The target is inositol-phosphate phosphatase.

Target sequence: MLRVAMSHPDYTTPEQKRALLGLAEPGVEARPCGSAGLEYLAVARGDLDAVAFSWELAWDHAAGLLLVTEAGGAHLTVAGEPFRITGPNVLPFTAARDEATARRIRELLT

Starting minibinder: SRESLKERLREMLDEGPDDEKAVLKSVLRQLKRIAKRLPKEEDEDDFDRLFAKLEKDLDDSDDDDGDIDKIVDVIARFLQAVLKKIKS

Structure prediction before any mutation:
Amino acid sequence: MLRVAMSHPDYTTPEQKRALLGLAEPGVEARPCGSAGLEYLAVARGDLDAVAFSWELAWDHAAGLLLVTEAGGAHLTVAGEPFRITGPNVLPFTAARDEATARRIRELLT
Amino acid sequence: SRESLKERLREMLDEGPDDEKAVLKSVLRQLKRIAKRLPKEEDEDDFDRLFAKLEKDLDDSDDDDGDIDKIVDVIARFLQAVLKKIKS
């Protein structure tokens, strides 16, 4: 069971919404993001497997991404690139507790 | 390490300096939320107080020289403390 916090569909483009629907799979429990920083903390702690976000405001993500990567995690956009703080990125992106999980979530989003 | 974290934070700030004060305020707000969710250790820095002071200093300052290094150091110290708690 992969537990994922995701961007709320009401705030996504049609393309991003379609990508996020890829998380509607058996073995994936997806929920709307509450607070980005707290979701990143949960990933870093192993209480959450990944996030899947569709916005770029750099400093919403900077500290969280550092926590995740320093804890052994990884991040990827759907284009297969690391998320770039300065942008632009092909959204959504995932940040996950480890690289294998990040690759799996990216597969679901594409 | 703290020095590696500080370097990465400085690089991020250098690449997007236009709203540096607003950026740091947003980061501090998120770190405060994280701090409230973690148990406080007896010998730990009082990060709630440190963050409140840094936010006040950002509100009172018309420039960002000198104080950026202090803010980056406090952020890196906090991130190190969080990582230590979650890895133990």
């Amino acid at each position: 069971m992969l537990r994922v916090a995701m961007s709320h569909p009401d705030y996504t483009t049609p393309e991003q919404k379609r990508a996020l629907l890829g998380l509607a799979e058996p073995g994936v429990e997806a929920r709307p993001c509450g607070s980005a920083g707290l979701e990143y903390l949960a990933v870093a702690r192993g209480d959450l497997d990944a996030v899947a976000f569709s916005w770029e405001l750099a400093w919403d993500h900077a500290a969280g991404l550092l926590l995740v990567t320093e804890a052994g995690g990884a991040h990827l956009t759907v284009a297969g690139e690391p998320f770039r703080i300065t942008g632009p990125n092909v959204l959504p992106f995932t940040a996950a507790r480890d690289e294998a999980t990040a690759r799996r979530i990216r597969e679901l989003l594409t | 390490s703290r020095e590696s974290l500080k370097e990465r934070l400085r690089e991020m700030l250098d690449e997007g300096p236009d709203d540096e004060k607003a950026v740091l305020k947003s980061v501090l707000r998120q770190l405060k939320r994280i701090a409230k969710r973690l148990p406080k250790e007896e010998d730990e820095d009082d990060f709630d107080r440190l963050f409140a002071k840094l936010e006040k200093d950002l509100d009172d300052s018309d420039d960002d020289d000198g104080d950026i290094d202090k803010i980056v150091d406090v952020i890196a110290r906090f991130l190190q403390a969080v990582l230590k708690k979650i890895k133990s």

All structures and binding effects described here are computed, and none has been measured.

## Mutant 1

With Leu83→Arg and Ile86→Ala in helix 4, the binder is predicted to hold the target far more loosely than the starting design, which remains the incumbent. Leu83 lies against the target's Leu67, Glu70 and Ala71, whereas arginine keeps only Ala71. Ile86 covers the target's Ala44 and Arg45, whereas alanine just grazes Arg45. The binder shifts and finds new contacts elsewhere, but these apparently cannot make up for the lost hydrophobic cover.

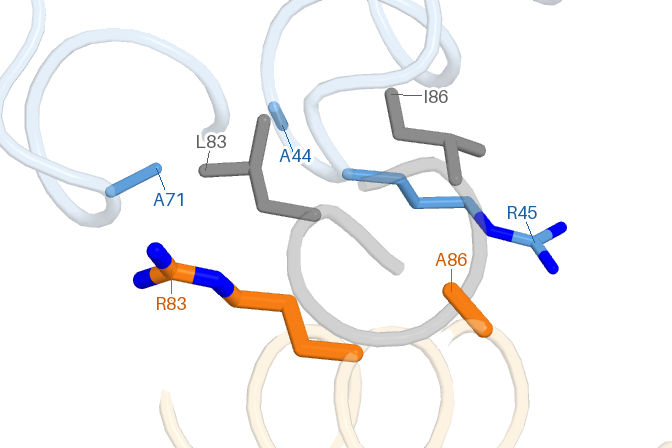
Leu83→Arg and Ile86→Ala near target Ala44, Arg45 and Ala71, with the old binder overlaid on the new pose (old side chains gray, new ones orange, target residues blue). Throughout, dashed lines are the polar contacts of just the one model drawn; the text goes by what most predictions agree on, which may be fewer bonds.

## Mutant 2

In silico, Leu9→Met, Arg33→Glu, Ile34→Asn and Leu79→Glu together should lower affinity sharply. No reliable bound arrangement emerges, so only the old contacts can be read. On the target, Leu9 touches Leu66, Arg33 hydrogen-bonds to Ser35, Ile34 meets Gly37 and Leu41, and Leu79 rests on Leu66 and Leu67. Putting an amide and a charge against these nonpolar surfaces is plausibly costly.

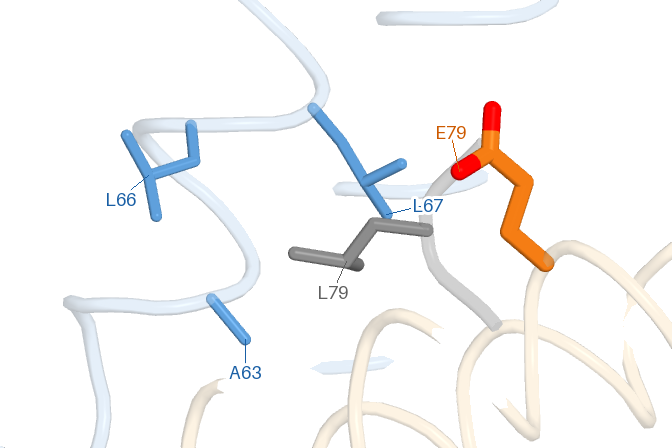
Leu79→Glu near target Ala63, Leu66 and Leu67, with the mutant overlaid on the earlier pose.

## Mutant 3

For Arg8→Tyr, Ser26→Asn, Leu31→Met and Lys87→Tyr, predicted affinity goes far down, and the binder cannot be placed with any certainty. Ser26, Leu31 and Lys87 only skim the target in the incumbent. Arg8, in helix 1, leans on target Leu66 and forms a salt bridge with target Glu70. Tyrosine cannot supply that charge, which is one possible cause among the four swaps.

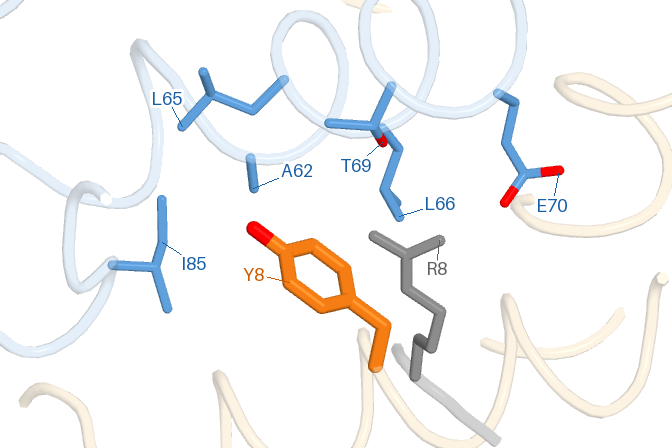
Arg8→Tyr with the surrounding target residues, including Leu66 and Glu70.

## Mutant 4

Relative to the incumbent, Leu31→Tyr, Arg33→His, Arg37→Trp and Leu83→Asn seem, in the model, to strongly disfavor complex formation. Again there is no dependable bound structure. The swaps replace Arg33, the partner of target Ser35, and Arg37, which lies along target Leu38. As in mutant 1, a polar residue also displaces Leu83 from beside target Leu67 and Ala71, making that position a suspect without isolating it.

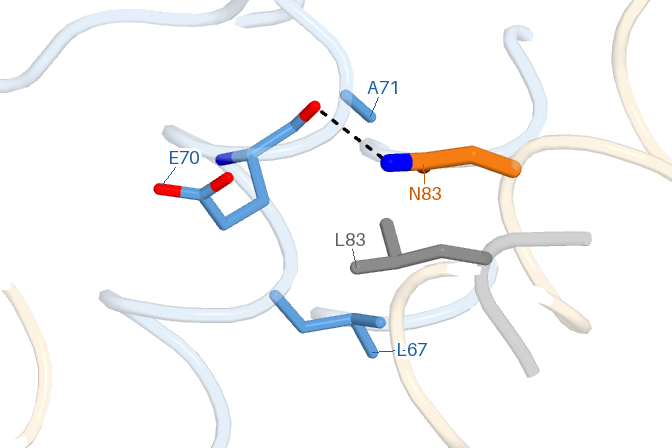
Leu83→Asn beside target Leu67, Glu70 and Ala71.

## Mutant 5

Gln30→Thr, Leu31→Tyr, Ile34→Met and Arg37→His, all in helix 2, produce tighter predicted binding than the incumbent. Gln30 and Leu31 make only glancing contacts, but Thr30 and Tyr31 both settle against target Ala63, and Tyr31 hydrogen-bonds to its backbone. Met34 keeps isoleucine's contacts with target Gly37 and Leu41 and, being longer and more flexible, also reaches Leu67. His37 takes over the contact with target Leu38.

Elsewhere, binder Val27 joins in at Ala63, while Arg8 loses target Leu66 and Leu83 loses target Leu67. A closer fit of helix 2 probably explains the gain, though no single swap can be credited. This mutant becomes the incumbent.

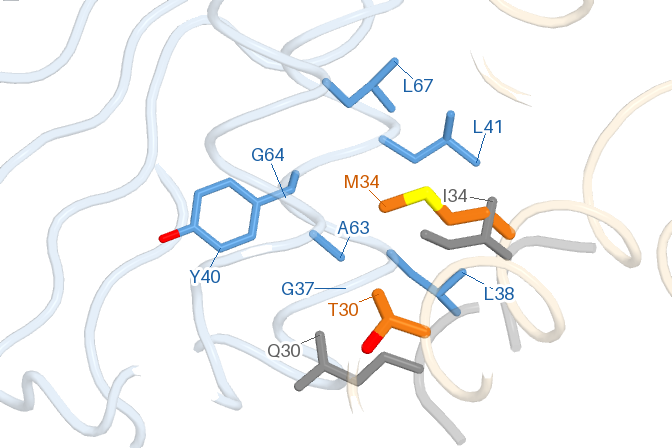
Ile34→Met and Gln30→Thr near target Gly37, Leu41, Ala63 and Leu67.

## Mutant 6

Our model suggests that Ile75→Ala in helix 4 enhances recognition of the target. Neither side chain has a lasting contact with the target, so the effect appears indirect. Binder Val23 now meets target Ala58, Val27 meets Ala62, and Leu83 regains Leu67. The smaller residue may let the binder's helices seat themselves differently. Ala75 is carried forward.

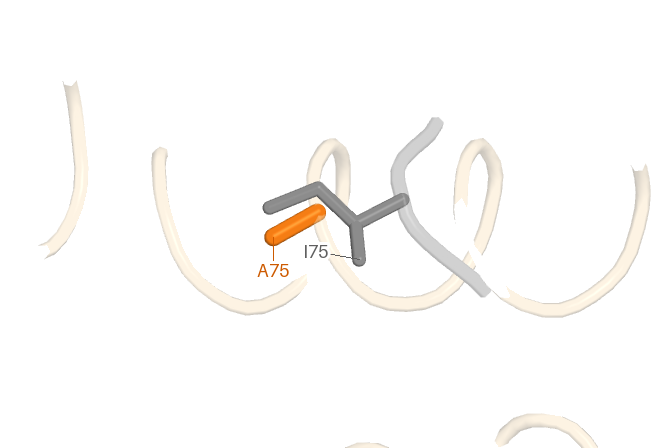
Ile75→Ala, with no target residue near enough to be drawn.

## Mutant 7

With Met12→Gln in helix 1, the binder is predicted to bind much more loosely than the incumbent, so methionine stays. Met12 sits among the target's Ala62, Leu66 and Ile85. Glutamine keeps Ala62 and Leu66 and adds a hydrogen bond to the Ala62 backbone, but lets go of Ile85. The contacts gained in mutant 6 also vanish. This nonpolar site seems to suit a thioether better than an amide, even one that finds a bonding partner.

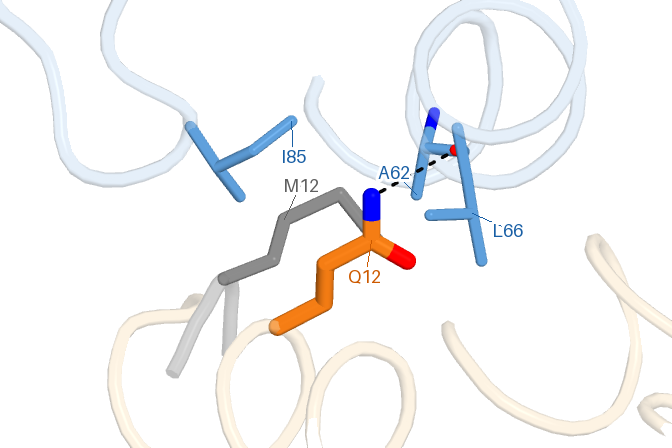
Met12→Gln among target Ala62, Leu66 and Ile85.

## Mutant 8

In silico, Met12→Gln with Ser88→Gln should greatly lower affinity. Position 88, the binder's last residue, stays clear of the target either way. Gln12 now retains only target Ala62, and binder Val23 and Val27 again lose target Ala58 and Ala62. Given mutant 7, the swap at 12 is probably enough to explain the drop.

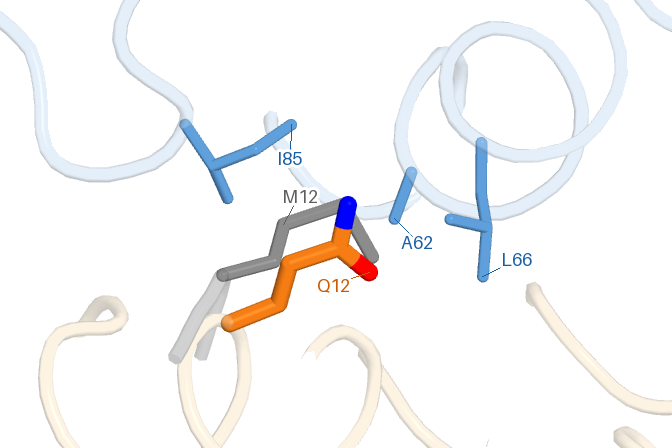
Met12→Gln alongside target Ala62, Leu66 and Ile85.

## Mutant 9

For Leu5→Tyr and Pro17→Ile, predicted affinity goes up. In helix 1, Tyr5 lies against target Glu70 as leucine does. In the following loop, Pro17 only brushes target Ala58 and Ile85, whereas Ile17 makes a firm hydrophobic contact with Ile85. That is the more visible gain, though the swaps are not tested apart, and binder Met12 gives up target Leu66. Both swaps enter the incumbent.

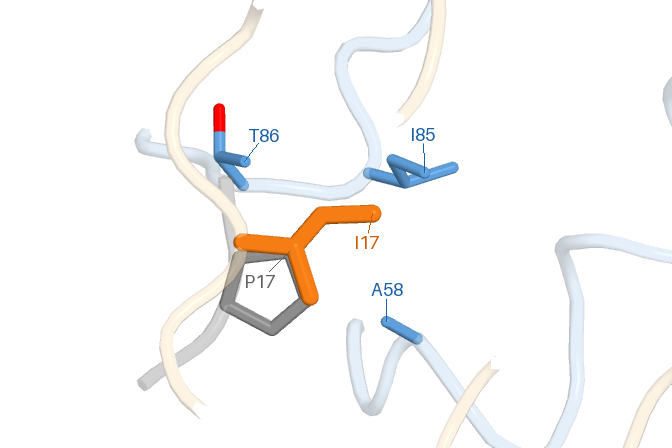
Pro17→Ile near target Ala58, Ile85 and Thr86.

## Mutant 10

Relative to the incumbent, Met34→Tyr, Leu38→Tyr, Leu83→Asn and Ile86→Asp seem to weigh heavily against complex formation, and the prediction gives no trustworthy placement. In the incumbent, these four aliphatic side chains cover a patch that includes the target's Leu41, Ala44, Arg45, Leu67 and Ala71. The tyrosines may be too bulky, and asparagine and aspartate would be costly to bury.

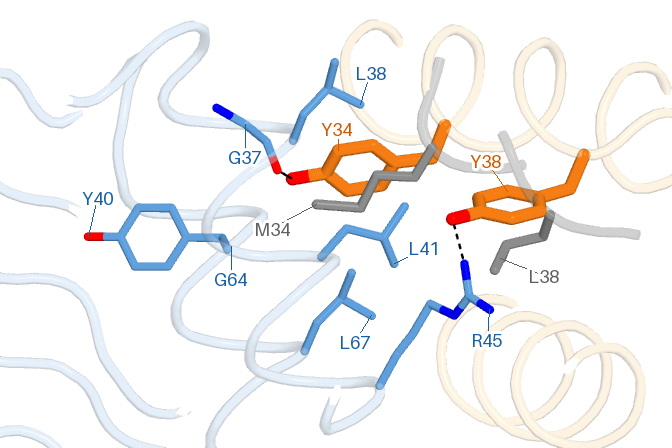
Met34→Tyr and Leu38→Tyr near target Gly37, Leu41, Arg45 and Leu67.

## Mutant 11

Leu9→Val and Lys40→Arg produce far looser predicted binding than the incumbent. Loop position 40 does not engage the target with either residue. Leu9 presses on target Leu66, which the shorter valine hardly reaches. Binder Met12 returns to Leu66, but Arg8, which has recovered that contact in the incumbent, loses it, and Val23 leaves target Ala58. The shortening at 9 is the likelier cause.

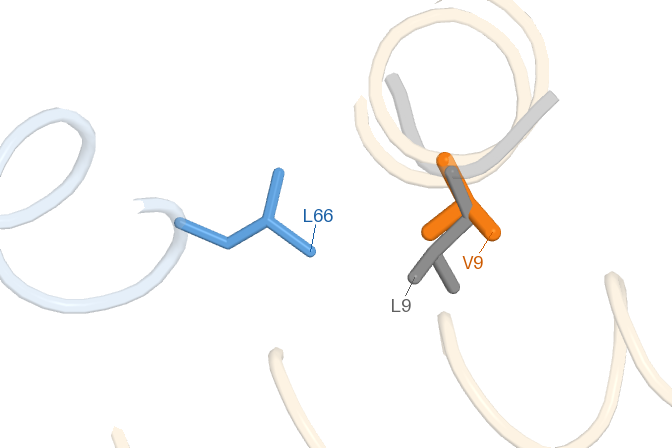
Leu9→Val beside target Leu66.

## Mutant 12

Our model suggests that Asp18→Pro with Ala22→Gln hinders recognition of the target. Loop position 18 has no stable target contact before or after. At 22, in helix 2, glutamine adds only a faint touch on target Trp59. The contacts do not explain the decline, and the incumbent stands.

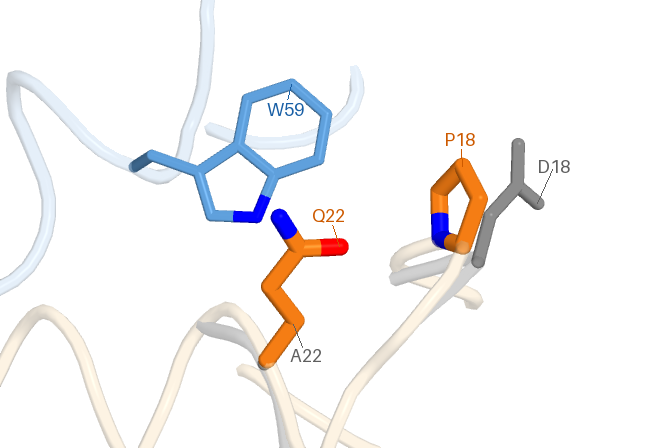
Ala22→Gln and Asp18→Pro, with target Trp59.

## Mutant 13

With Leu9→Phe, Met12→Ala, Glu15→Val and Ile86→Phe, the binder is expected to bind far more loosely, and no credible complex is obtained. Glu15 is marginal in the incumbent, but alanine at 12 removes most of the side chain that meets target Ala62 and Ile85. The rigid rings may also fit poorly where Leu9 meets target Leu66 and Ile86 meets target Ala44 and Arg45.

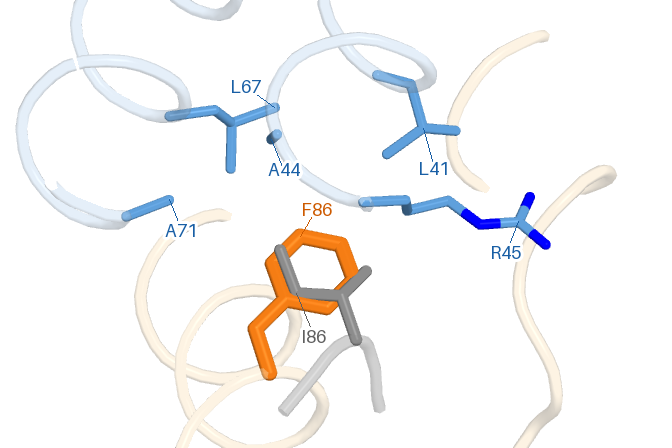
Ile86→Phe near target Leu41, Ala44, Arg45, Leu67 and Ala71.

## Mutant 14

In silico, Asp19→Tyr should lower affinity substantially. Asp19, in the loop before helix 2, makes no persistent target contact, while tyrosine lies against target Trp59. That added contact does not account for the outcome. Aspartate may help to shape the binder's own loop, but this is conjecture, and the swap is not kept.

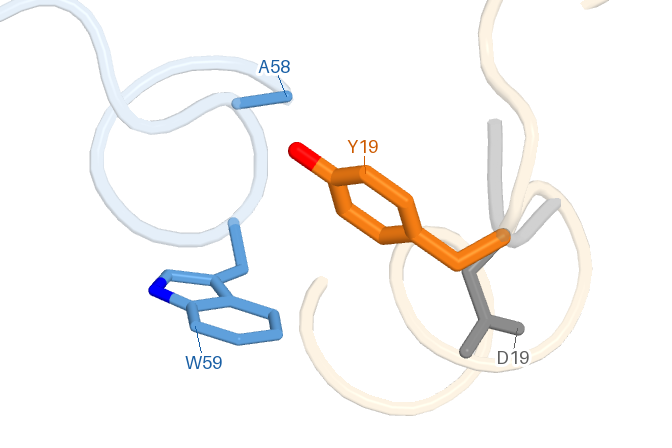
Asp19→Tyr near target Ala58 and Trp59.

## Mutant 15

For Glu15→Ser, Ala22→Gly, Val27→Trp and Val82→Ser, predicted affinity falls steeply. Positions 15 and 22 contribute little direct contact before or after. Val27 fits against target Ala62 and Ala63, but tryptophan keeps only Ala63, and Ser82 scarcely reaches target Leu67, on which Val82 rests. Binder Val23 and Leu38 also lose target Ala58 and Arg45, respectively. An oversized ring, a lost hydrophobic contact and a helix-loosening glycine could each contribute.

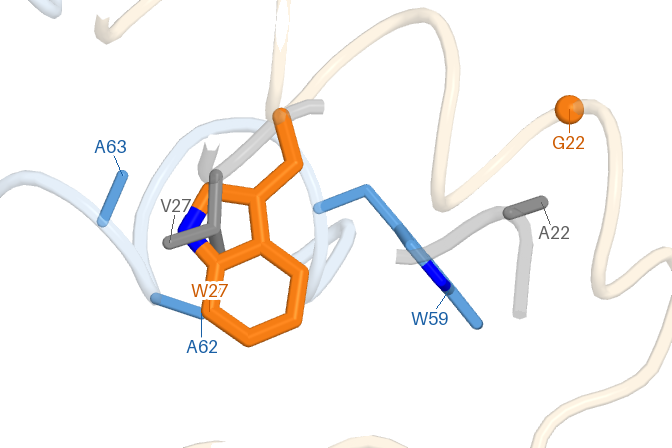
Val27→Trp and Ala22→Gly near target Trp59, Ala62 and Ala63.

## Mutant 16

Relative to the incumbent, Met12→Gln, Ser26→Ala, Arg33→Gln and Leu83→Ile are predicted to strongly disfavor complex formation. Gln12 has only slight contact with target Ala62 and Leu66, and none with Ile85. Ala26 stays against target Trp59 but lacks serine's hydrogen bond to its backbone. Gln33 likewise keeps target Leu38 but loses the bond to Ser35. Ile83 preserves leucine's contacts. Gln12 is already unfavorable alone, so the cost of the other swaps is uncertain.

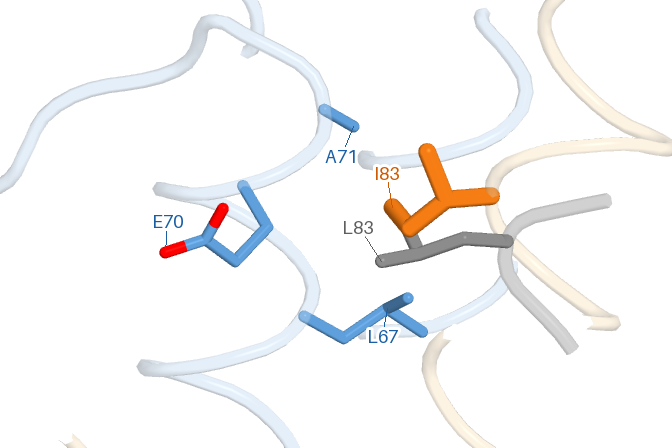
Leu83→Ile beside target Leu67, Glu70 and Ala71.

## Mutant 17

Leu9→Asn and Ile86→Phe produce much looser predicted binding than the incumbent, with no well-defined bound position. Asparagine is a polar replacement for the leucine on target Leu66, and phenylalanine may crowd the site at target Ala44 and Arg45. Phe86 also appears in mutant 13, but both mutants alter Leu9 too, so the effects cannot be separated.

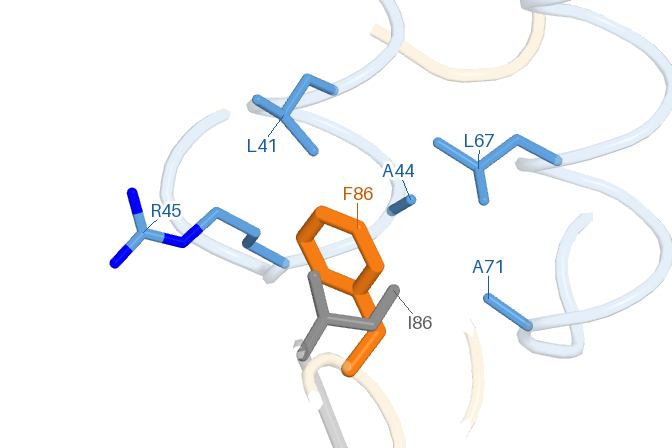
Ile86→Phe near target Leu41, Ala44 and Arg45, with the mutant overlaid on the earlier pose.

## Mutant 18

Our model suggests that Gly16→Met with Asp19→Tyr severely hinders recognition of the target. Gly16 only skims target Thr86, whereas methionine meets both Ile85 and Thr86, and Tyr19 again lies on target Trp59. Binder Met12 regains target Leu66, but Ile17 loses Ile85 and Val23 loses Ala58. The loop seems to trade contacts more than add them, and mutant 14 suggests that Tyr19 alone could explain the drop.

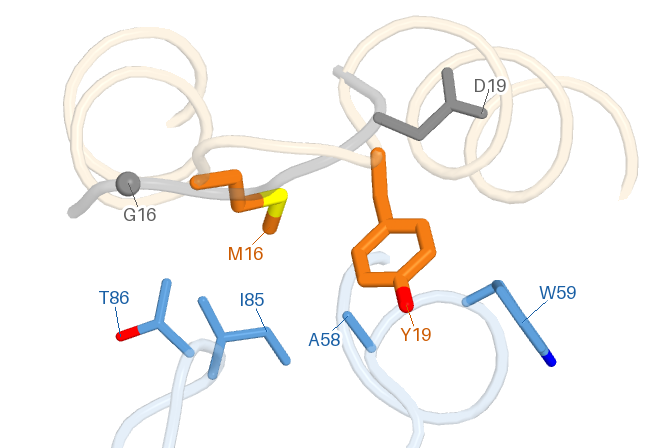
Gly16→Met and Asp19→Tyr near target Ala58, Trp59, Ile85 and Thr86.

## The final design

The best design is mutant 9, which carries Leu5→Tyr, Pro17→Ile, Gln30→Thr, Leu31→Tyr, Ile34→Met, Arg37→His and Ile75→Ala. It is predicted to bind far better than the starting design, and its interface is modelled with confidence.

Final sequence: SRESYKERLREMLDEGIDDEKAVLKSVLRTYKRMAKHLPKEEDEDDFDRLFAKLEKDLDDSDDDDGDIDKIVDVAARFLQAVLKKIKS

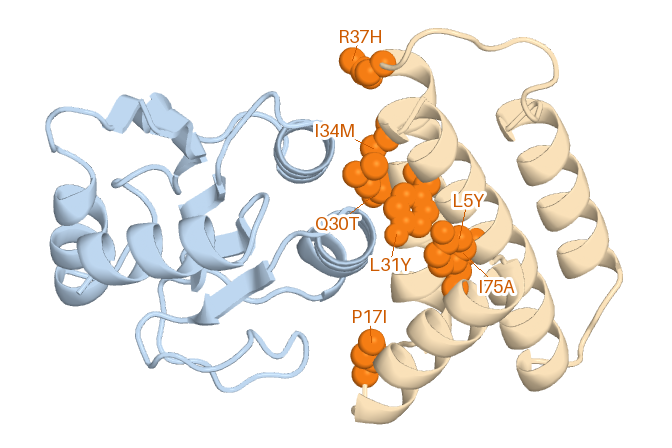
The final complex, with the target pale blue, the binder pale orange and the side chains that differ from the start as orange spheres.

## What this target wants

The predictions favor medium-sized hydrophobic side chains over the target's largely nonpolar helical surface. Binder Leu9, Leu79, Val82 and Leu83 cover target Leu66 and Leu67, while Met34, Leu38 and Ile86 cover the neighboring patch around Leu41, Ala44 and Arg45. Met12 and Ile17 hold target Ile85, and Met12 has the clearest support from a single swap. Compact Val23, Val27 and Thr30 suit the target's Ala58, Ala62 and Ala63. Away from the interface, alanine is preferred to isoleucine at binder position 75.

The favored design also places polar groups where they have specific partners on the target: Arg8 with Glu70, Arg33 with Ser35, Ser26 with the Trp59 backbone and Tyr31 with the Ala63 backbone. Tyr5 and His37 add ring contacts with target Glu70 and Leu38. None of these positions is tested alone.

The predictions argue against glutamine at binder position 12 and tyrosine at 19, even though each can make a new contact. Less certainly, because the swaps come in groups, they discourage polar or charged residues at 9, 34, 79, 82, 83 and 86, shorter side chains at 9 and 86, and aromatic rings at 9, 27, 34, 38 and 86.